User: The target is a SnoaL-like domain-containing protein: MTSGDFRRAAHVDFSLQEMADRVAIRELVDAYAYCADRRDANSQMALFTEDTDFQVYMDASSSQPAQHIQGRAALAPVFDELNVYEATMHFNGQSSTMLDGQNATGITYCLAHHLKVEGTRRSLMIAAIRYLDTFVKQDGVWYFSQRKLMVDWTETRALVTE

The starting design is an 88-residue minibinder: SRRRRRMQRLARRLIEALRDVYEEHGLNEQYFKYLKHRINELADNGDRFTPEQIINKVERIVQAFPMKLSTQDELEELLEELLREFGQ

Folding the sequences together gives this model.
Amino acid sequence: MTSGDFRRAAHVDFSLQEMADRVAIRELVDAYAYCADRRDANSQMALFTEDTDFQVYMDASSSQPAQHIQGRAALAPVFDELNVYEATMHFNGQSSTMLDGQNATGITYCLAHHLKVEGTRRSLMIAAIRYLDTFVKQDGVWYFSQRKLMVDWTETRALVTE
Amino acid sequence: SRRRRRMQRLARRLIEALRDVYEEHGLNEQYFKYLKHRINELADNGDRFTPEQIINKVERIVQAFPMKLSTQDELEELLEELLREFGQ
């Protein structure tokens, strides 16, 4: 928990503008998952600012990210790596947002399911993810200015053939 | 110490095997660099981990990185061979 009281947001009447901002941020967070699962890397990268910062951590005990991508233009090829999977489902769960005018931070939980299929073989990997996000509103539109993808654990299993 | 030398030998064998597969299949170099760094970290702290624990942690990370199942199978077979060698 950072500065600012997490529970204050839950107990305070939101202005119409603040409610709209919170809905838009939730839609942005869900749009990332939607684009990923559709393999629409170009739409997915467009959710980020031009000078955005994107980091992936595969190990909670490591201080260094497994990937560190600077700038929107570099994101689509990274997102395209999901093309090795037959299907994915990024199921977003609880999400908490701290709004401050034209800026915001947030934490979102996600169970990301990844299905690989080669011939008759099917393999499912589930990643338990926390996204630590920074958002900015530019010309009335909310964007990710930073996304840190934290993989807390994974589970992999072979699936029975269909 | 003998344990330290064993762990450093394990690290070299892991990194060599991973490099060969990543180069052969044209896989993302950034993932290999991360694995290399992580393996060296684990081996340098070898008093906290057995060879089996290091190999198993590498396997779990490999399973989370994007690659074809056949490539993943190849890596897992190599890791299993190292487990038999160092898991005594």

Where does it sit?

Model: It covers the target's loop around Met58, Asp59 and Pro65, helical Glu81, and a strand surface bearing Lys116, Glu118 and Arg121. The structures are models, so every effect on binding is computed rather than measured. Each variant is compared with the template, the best design so far.

User: In the binder's second helix, Tyr34 packs against target Met58, Pro65 and Ala66. What does Y34L do?

Model: It is expected to hurt badly, and no reliable pose emerges. Leucine probably lacks the reach and broad face to cover this patch.

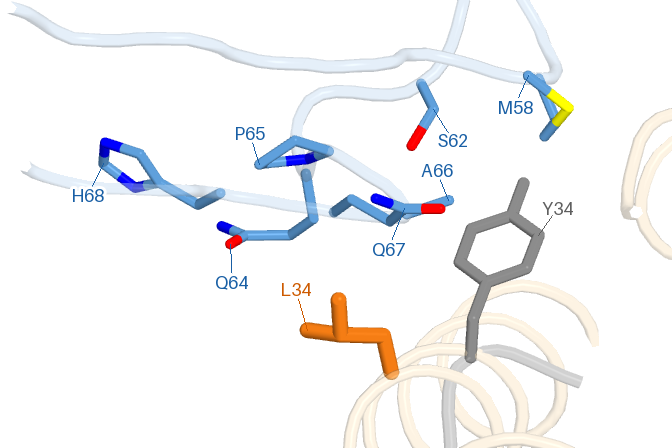
Y34L near target Met58, Pro65 and Ala66, with the old side chain gray, the new one orange and target residues blue. Dashes in these pictures mark polar contacts in a single prediction; the text goes by what most predictions agree on, which may be fewer bonds.

User: Leu69, in the fourth helix, rests on target Lys116, Glu118, Arg121 and Ser123, and its backbone hydrogen-bonds to Glu118. What about L69N?

Model: This is predicted to destabilize the complex, leaving its placement uncertain. Those charged target residues have hydrocarbon stems, which likely suit leucine better than a polar amide.

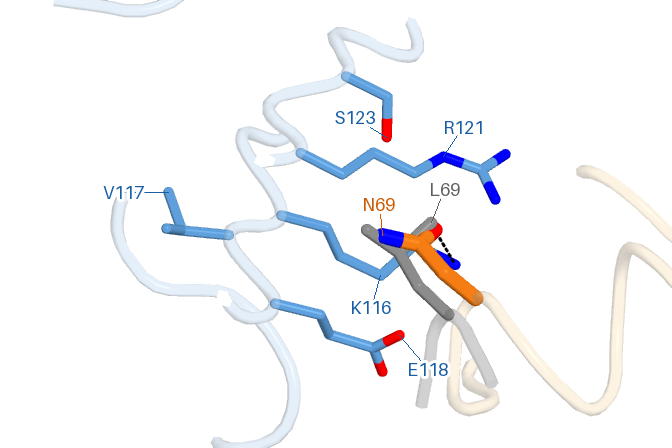
L69N beside target Lys116, Glu118, Arg121 and Ser123.

User: And N28K, at a loop residue that hydrogen-bonds to target Glu81?

Model: Predicted binding is essentially unchanged. Lysine forms a salt bridge with Glu81 and a hydrogen bond to target Gln67, perhaps just trading one polar arrangement for another. The template keeps Asn28.

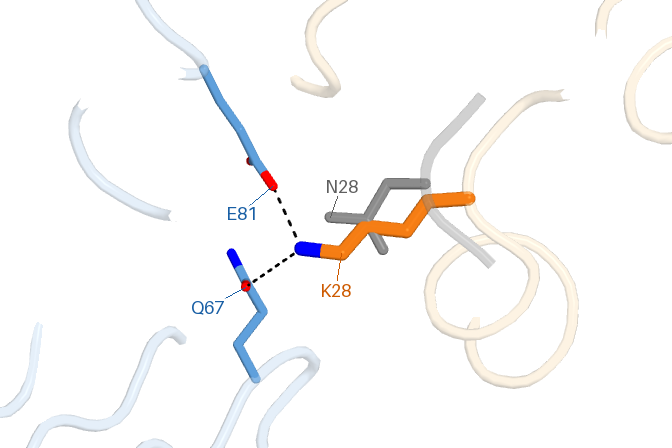
N28K with target Gln67 and Glu81.

User: Y34H/R60N/A64V/L69E alters both packing residues, plus two in the third helix: Arg60 grazes target Thr154, and Ala64 grazes Met58, Tyr85, Met125 and Thr154. How does it fare?

Model: The set is predicted to destabilize the complex severely, with no dependable pose. Losing Tyr34 and Leu69 is a plausible cause, but the four effects cannot be separated.

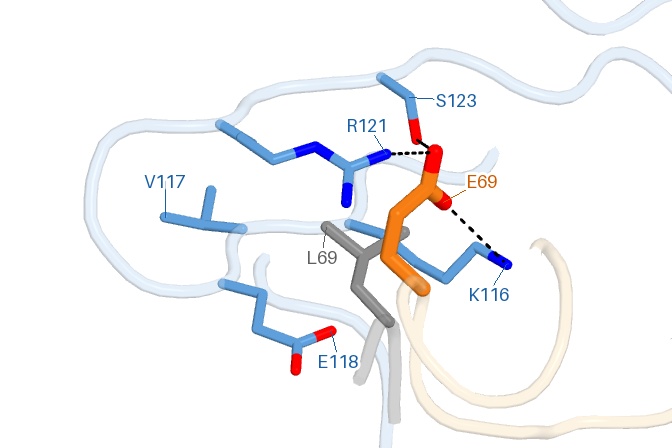
L69E among target Lys116, Glu118, Arg121 and Ser123.

User: Loop residue Met67 hydrogen-bonds to target Lys116 through its backbone. What follows from M67I?

Model: It is expected to help, and joins the template. The backbone bond persists, while binder His37, Arg38 and Ala64 gain contacts with target Ser63, Ser62 and Met125, respectively. The branched side chain may steady the loop, though its own contacts do not explain the gain.

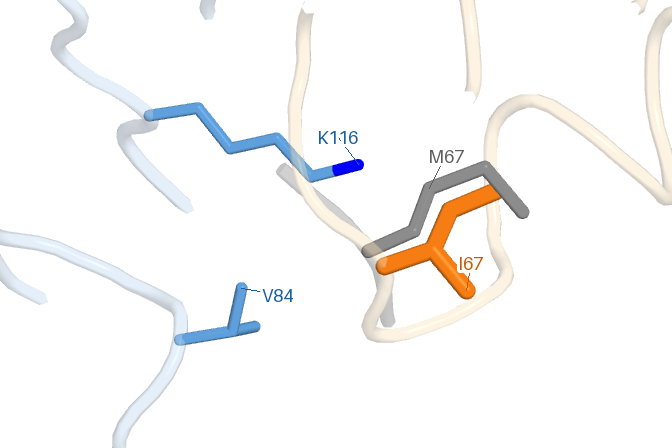
M67I near target Val84 and Lys116.

User: I67V/K68R/L69D changes that isoleucine, Leu69 on the strands, and Lys68, which brushes target Val84 and Glu118. What happens?

Model: A large destabilization is predicted, and the binder has no convincing placement. Aspartate puts a negative charge near target Glu118 and removes leucine's packing, although the other substitutions may contribute.

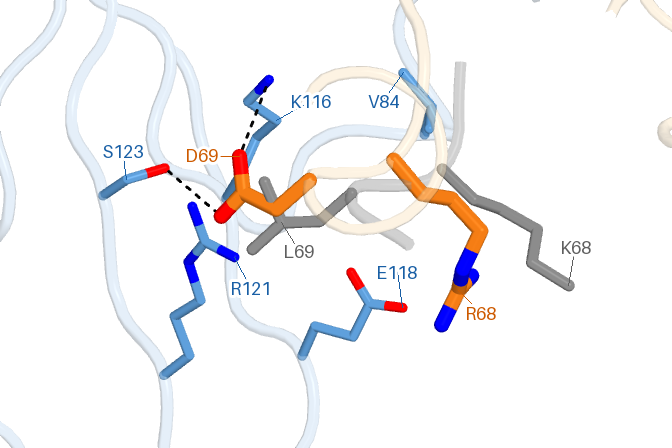
L69D and K68R with target Val84, Lys116, Glu118 and Arg121.

User: Tyr34 now touches target Met58, Ser62, Pro65 and Ala66, and hydrogen-bonds to the Asp59 backbone. What about Y34W?

Model: Tryptophan is predicted to stabilize the complex greatly, and is carried forward. It packs against target Met58, Asp59, Gln64, Pro65 and Ala66 and hydrogen-bonds to the Gln64 backbone. Binder Tyr31 also shifts from target Glu81 toward Met58 and Ala66. The larger ring probably covers the loop more fully while still offering a hydrogen-bond donor.

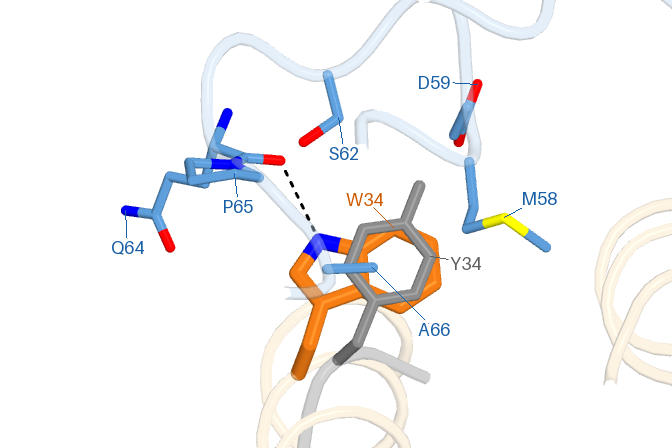
Y34W against target Met58, Gln64, Pro65 and Ala66.

User: W34F/R60E/A64S/P66L replaces that tryptophan, Arg60 near target Thr154, Ala64 on Met125 and Pro66 on Glu81. What is the prediction?

Model: Together they are expected to hurt greatly, and no trustworthy pose results. Phenylalanine is smaller and lacks the donor, and removing proline may loosen the binder's loop, but neither effect is isolated.

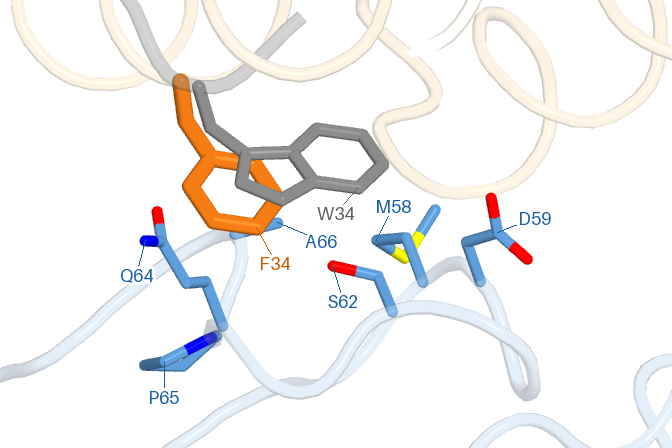
W34F near target Met58, Gln64 and Pro65, with the variant laid onto the template's pose.

User: Arg38 forms a salt bridge with target Asp59 and contacts Ser61 and Ser62. Phe65 packs on target Met58 and bonds through its backbone to Lys116, while Arg60 and Lys68 make glancing contact. What does R38P/R60F/F65L/K68F do?

Model: It is predicted to destabilize the complex sharply, leaving the docking unresolved. One suspect among the four is proline, which removes the salt bridge and may distort the helix carrying Trp34.

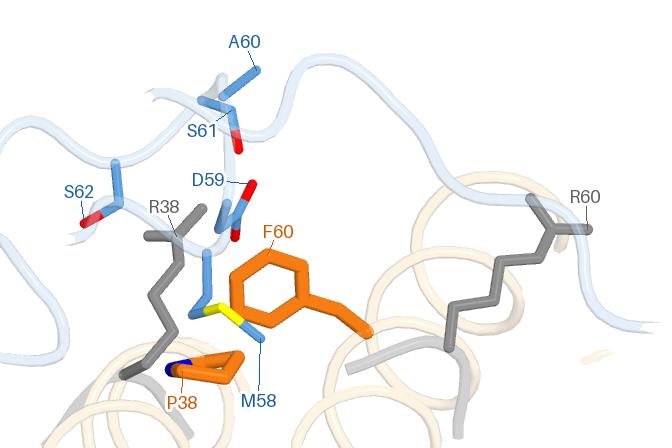
R60F and R38P with target Met58, Asp59 and Ser62, the variant overlaid on the template's pose.

User: R38Y/L69M/S70F changes the same arginine, Leu69 on the strands, and Ser70, which hydrogen-bonds to target Glu118. And the result?

Model: This combination is expected to hurt considerably. Tyr38 packs on and hydrogen-bonds to target Asp59, but binder Met69 and Phe70 make no lasting target contact. Losing that hold on the strands is the likely cost.

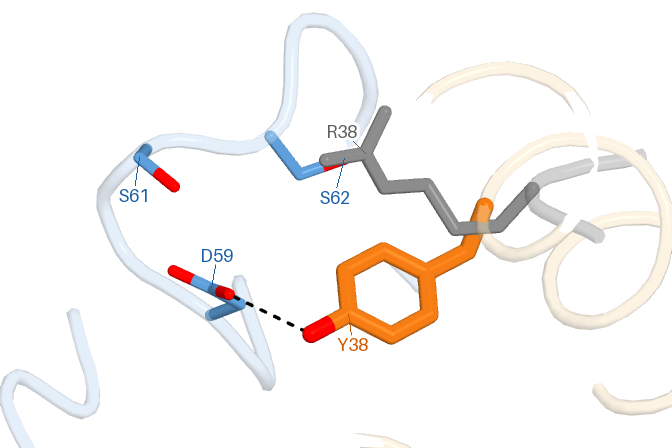
R38Y beside target Asp59, Ser61 and Ser62.

User: Glu77, in the fourth helix, has no stable contact with the target. Does E77A matter?

Model: No real change is predicted, so the template stands. Alanine also stays clear of the target, and a new hydrogen bond from binder Trp34 to target Ser62 brings no evident benefit.

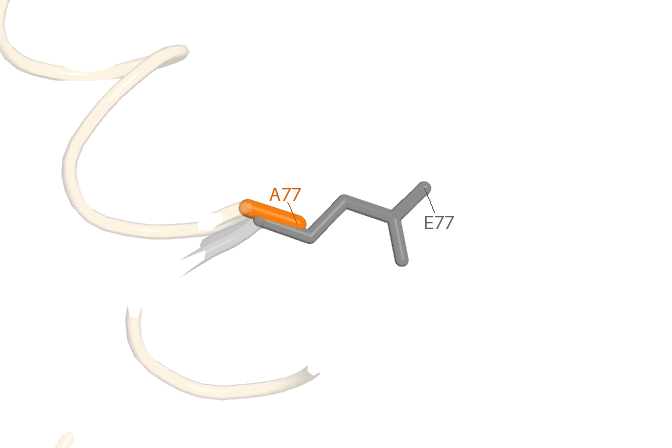
E77A, with no target residue close enough to draw.

User: What about R38Y/F65M/K68P? Arg38 pairs with target Asp59, Phe65 contacts Met58 and Lys116, and Lys68 skims Val84, Lys116 and Glu118.

Model: These are predicted to stabilize the complex, and all three enter the template. Tyr38 hydrogen-bonds to target Asp59 and packs on it and Ser62. Met65 keeps the backbone bond to Lys116 but leaves Met58, which binder Ile61 now touches. Pro68 makes little contact and may stiffen the loop. Credit cannot be divided, but the result suggests that the earlier R38Y variant suffered from its changes at 69 and 70.

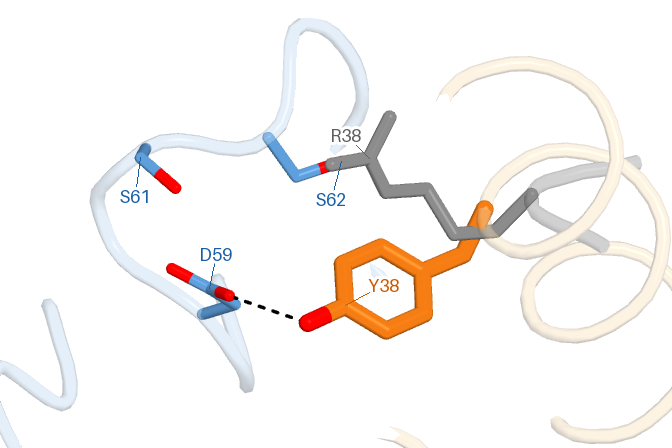
R38Y with target Asp59, Ser61 and Ser62.

User: With Ile61 in the third helix resting on target Met58, what does I61V do?

Model: Modeled binding stays about level. Valine still reaches Met58, so the extra carbon seems dispensable. Ile61 remains in the template.

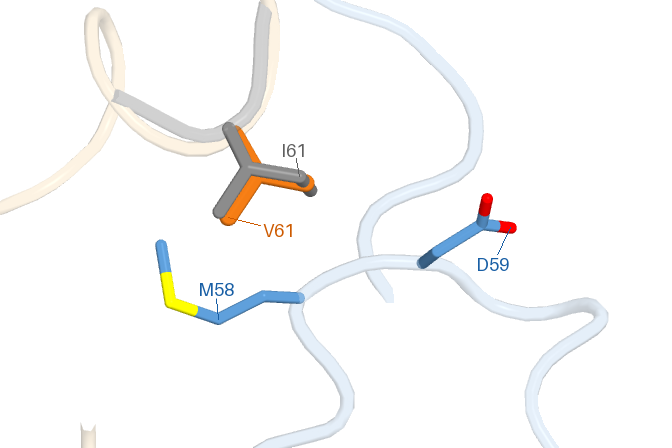
I61V next to target Met58 and Asp59.

User: Tyr31 packs on target Met58, Ala66 and Gln67 and hydrogen-bonds to Gln67 and Glu81. Binder Phe49 and Glu59 lack steady contacts, and Arg60 grazes target Thr154. How does Y31H/F49Y/E59I/R60N fare?

Model: The group is expected to help, and becomes the template. His31 retains only the Met58 contact, and the other three remain marginal or off the interface. Binder Lys57 regains a salt bridge with target Asp59 and binder Glu41 bonds to the Ser63 backbone, while several other contacts disappear. The contacts give no clear explanation and single out no substitution.

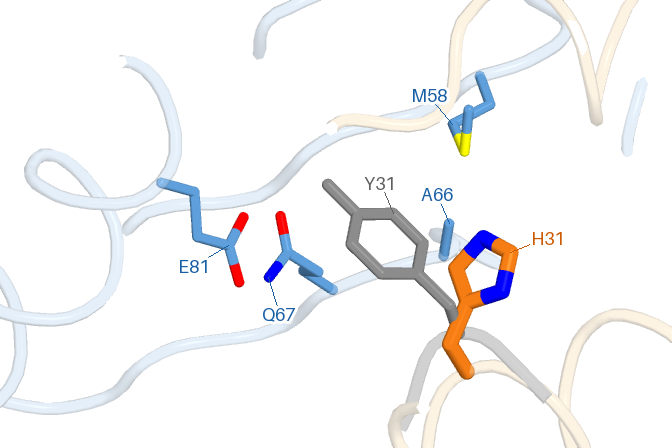
Y31H near target Met58, Ala66, Gln67 and Glu81.

User: Tyr38 hydrogen-bonds to target Asp59 and lies against it and Ser62. What about Y38N?

Model: It is predicted to destabilize the complex substantially, so tyrosine stays. Asparagine only brushes Ser62, and binder His37 and Glu41 lose hydrogen bonds to target Ser63. It is probably too short to reach Asp59, as both arginine and tyrosine can.

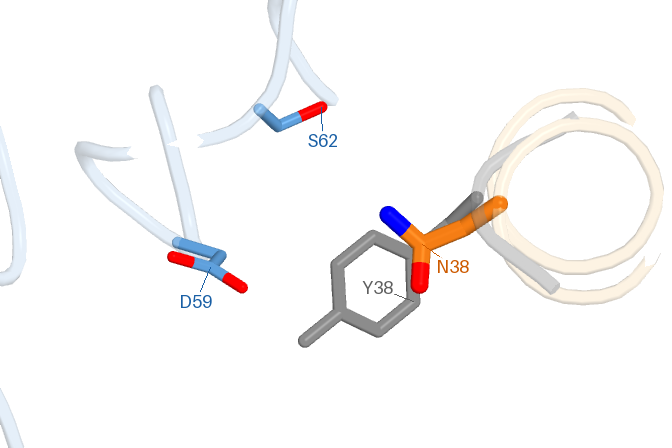
Y38N with target Asp59 and Ser62.

User: Which design is best overall?

Model: The one carrying Y31H/Y34W/R38Y/F49Y/E59I/R60N/F65M/M67I/K68P, with a confidently modeled interface and far better predicted binding than the start: SRRRRRMQRLARRLIEALRDVYEEHGLNEQHFKWLKHYINELADNGDRYTPEQIINKVINIVQAMPIPLSTQDELEELLEELLREFGQ

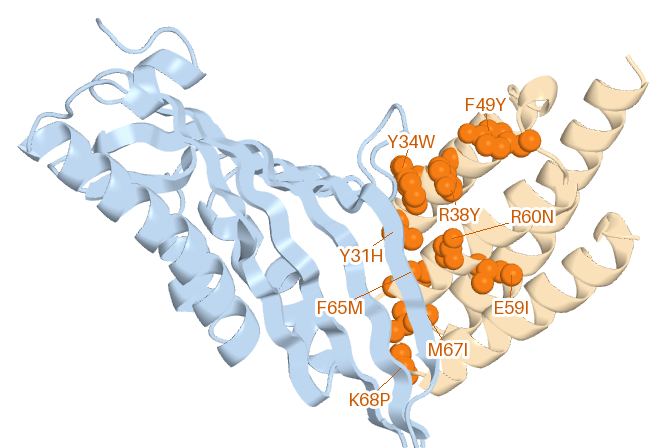
The final complex, with the target pale blue, the binder pale orange and side chains that differ from the start as orange spheres.

User: What does this target want from a binder?

Model: The predictions favor a hold on two patches. Against the target's Met58 to Ala66 stretch, binder position 34 wants a large aromatic with a hydrogen-bond donor, tryptophan being the best tried. Position 38 wants a long side chain that bonds to target Asp59, such as tyrosine or arginine.

On the strands, they favor leucine at 69 against target Lys116, Glu118 and Arg121, supported by Ser70 bonding to Glu118 and Asp73 pairing with Arg121. In the binder's preceding loop, whose backbone bonds to Lys116, isoleucine is preferred over methionine at 67.

Binder positions 28, 61 and 77 tolerate the substitutions tried. The predictions argue against smaller residues at 34, asparagine or proline at 38, and polar or acidic residues at 69, though the evidence on proline and the acids comes only from combined substitutions.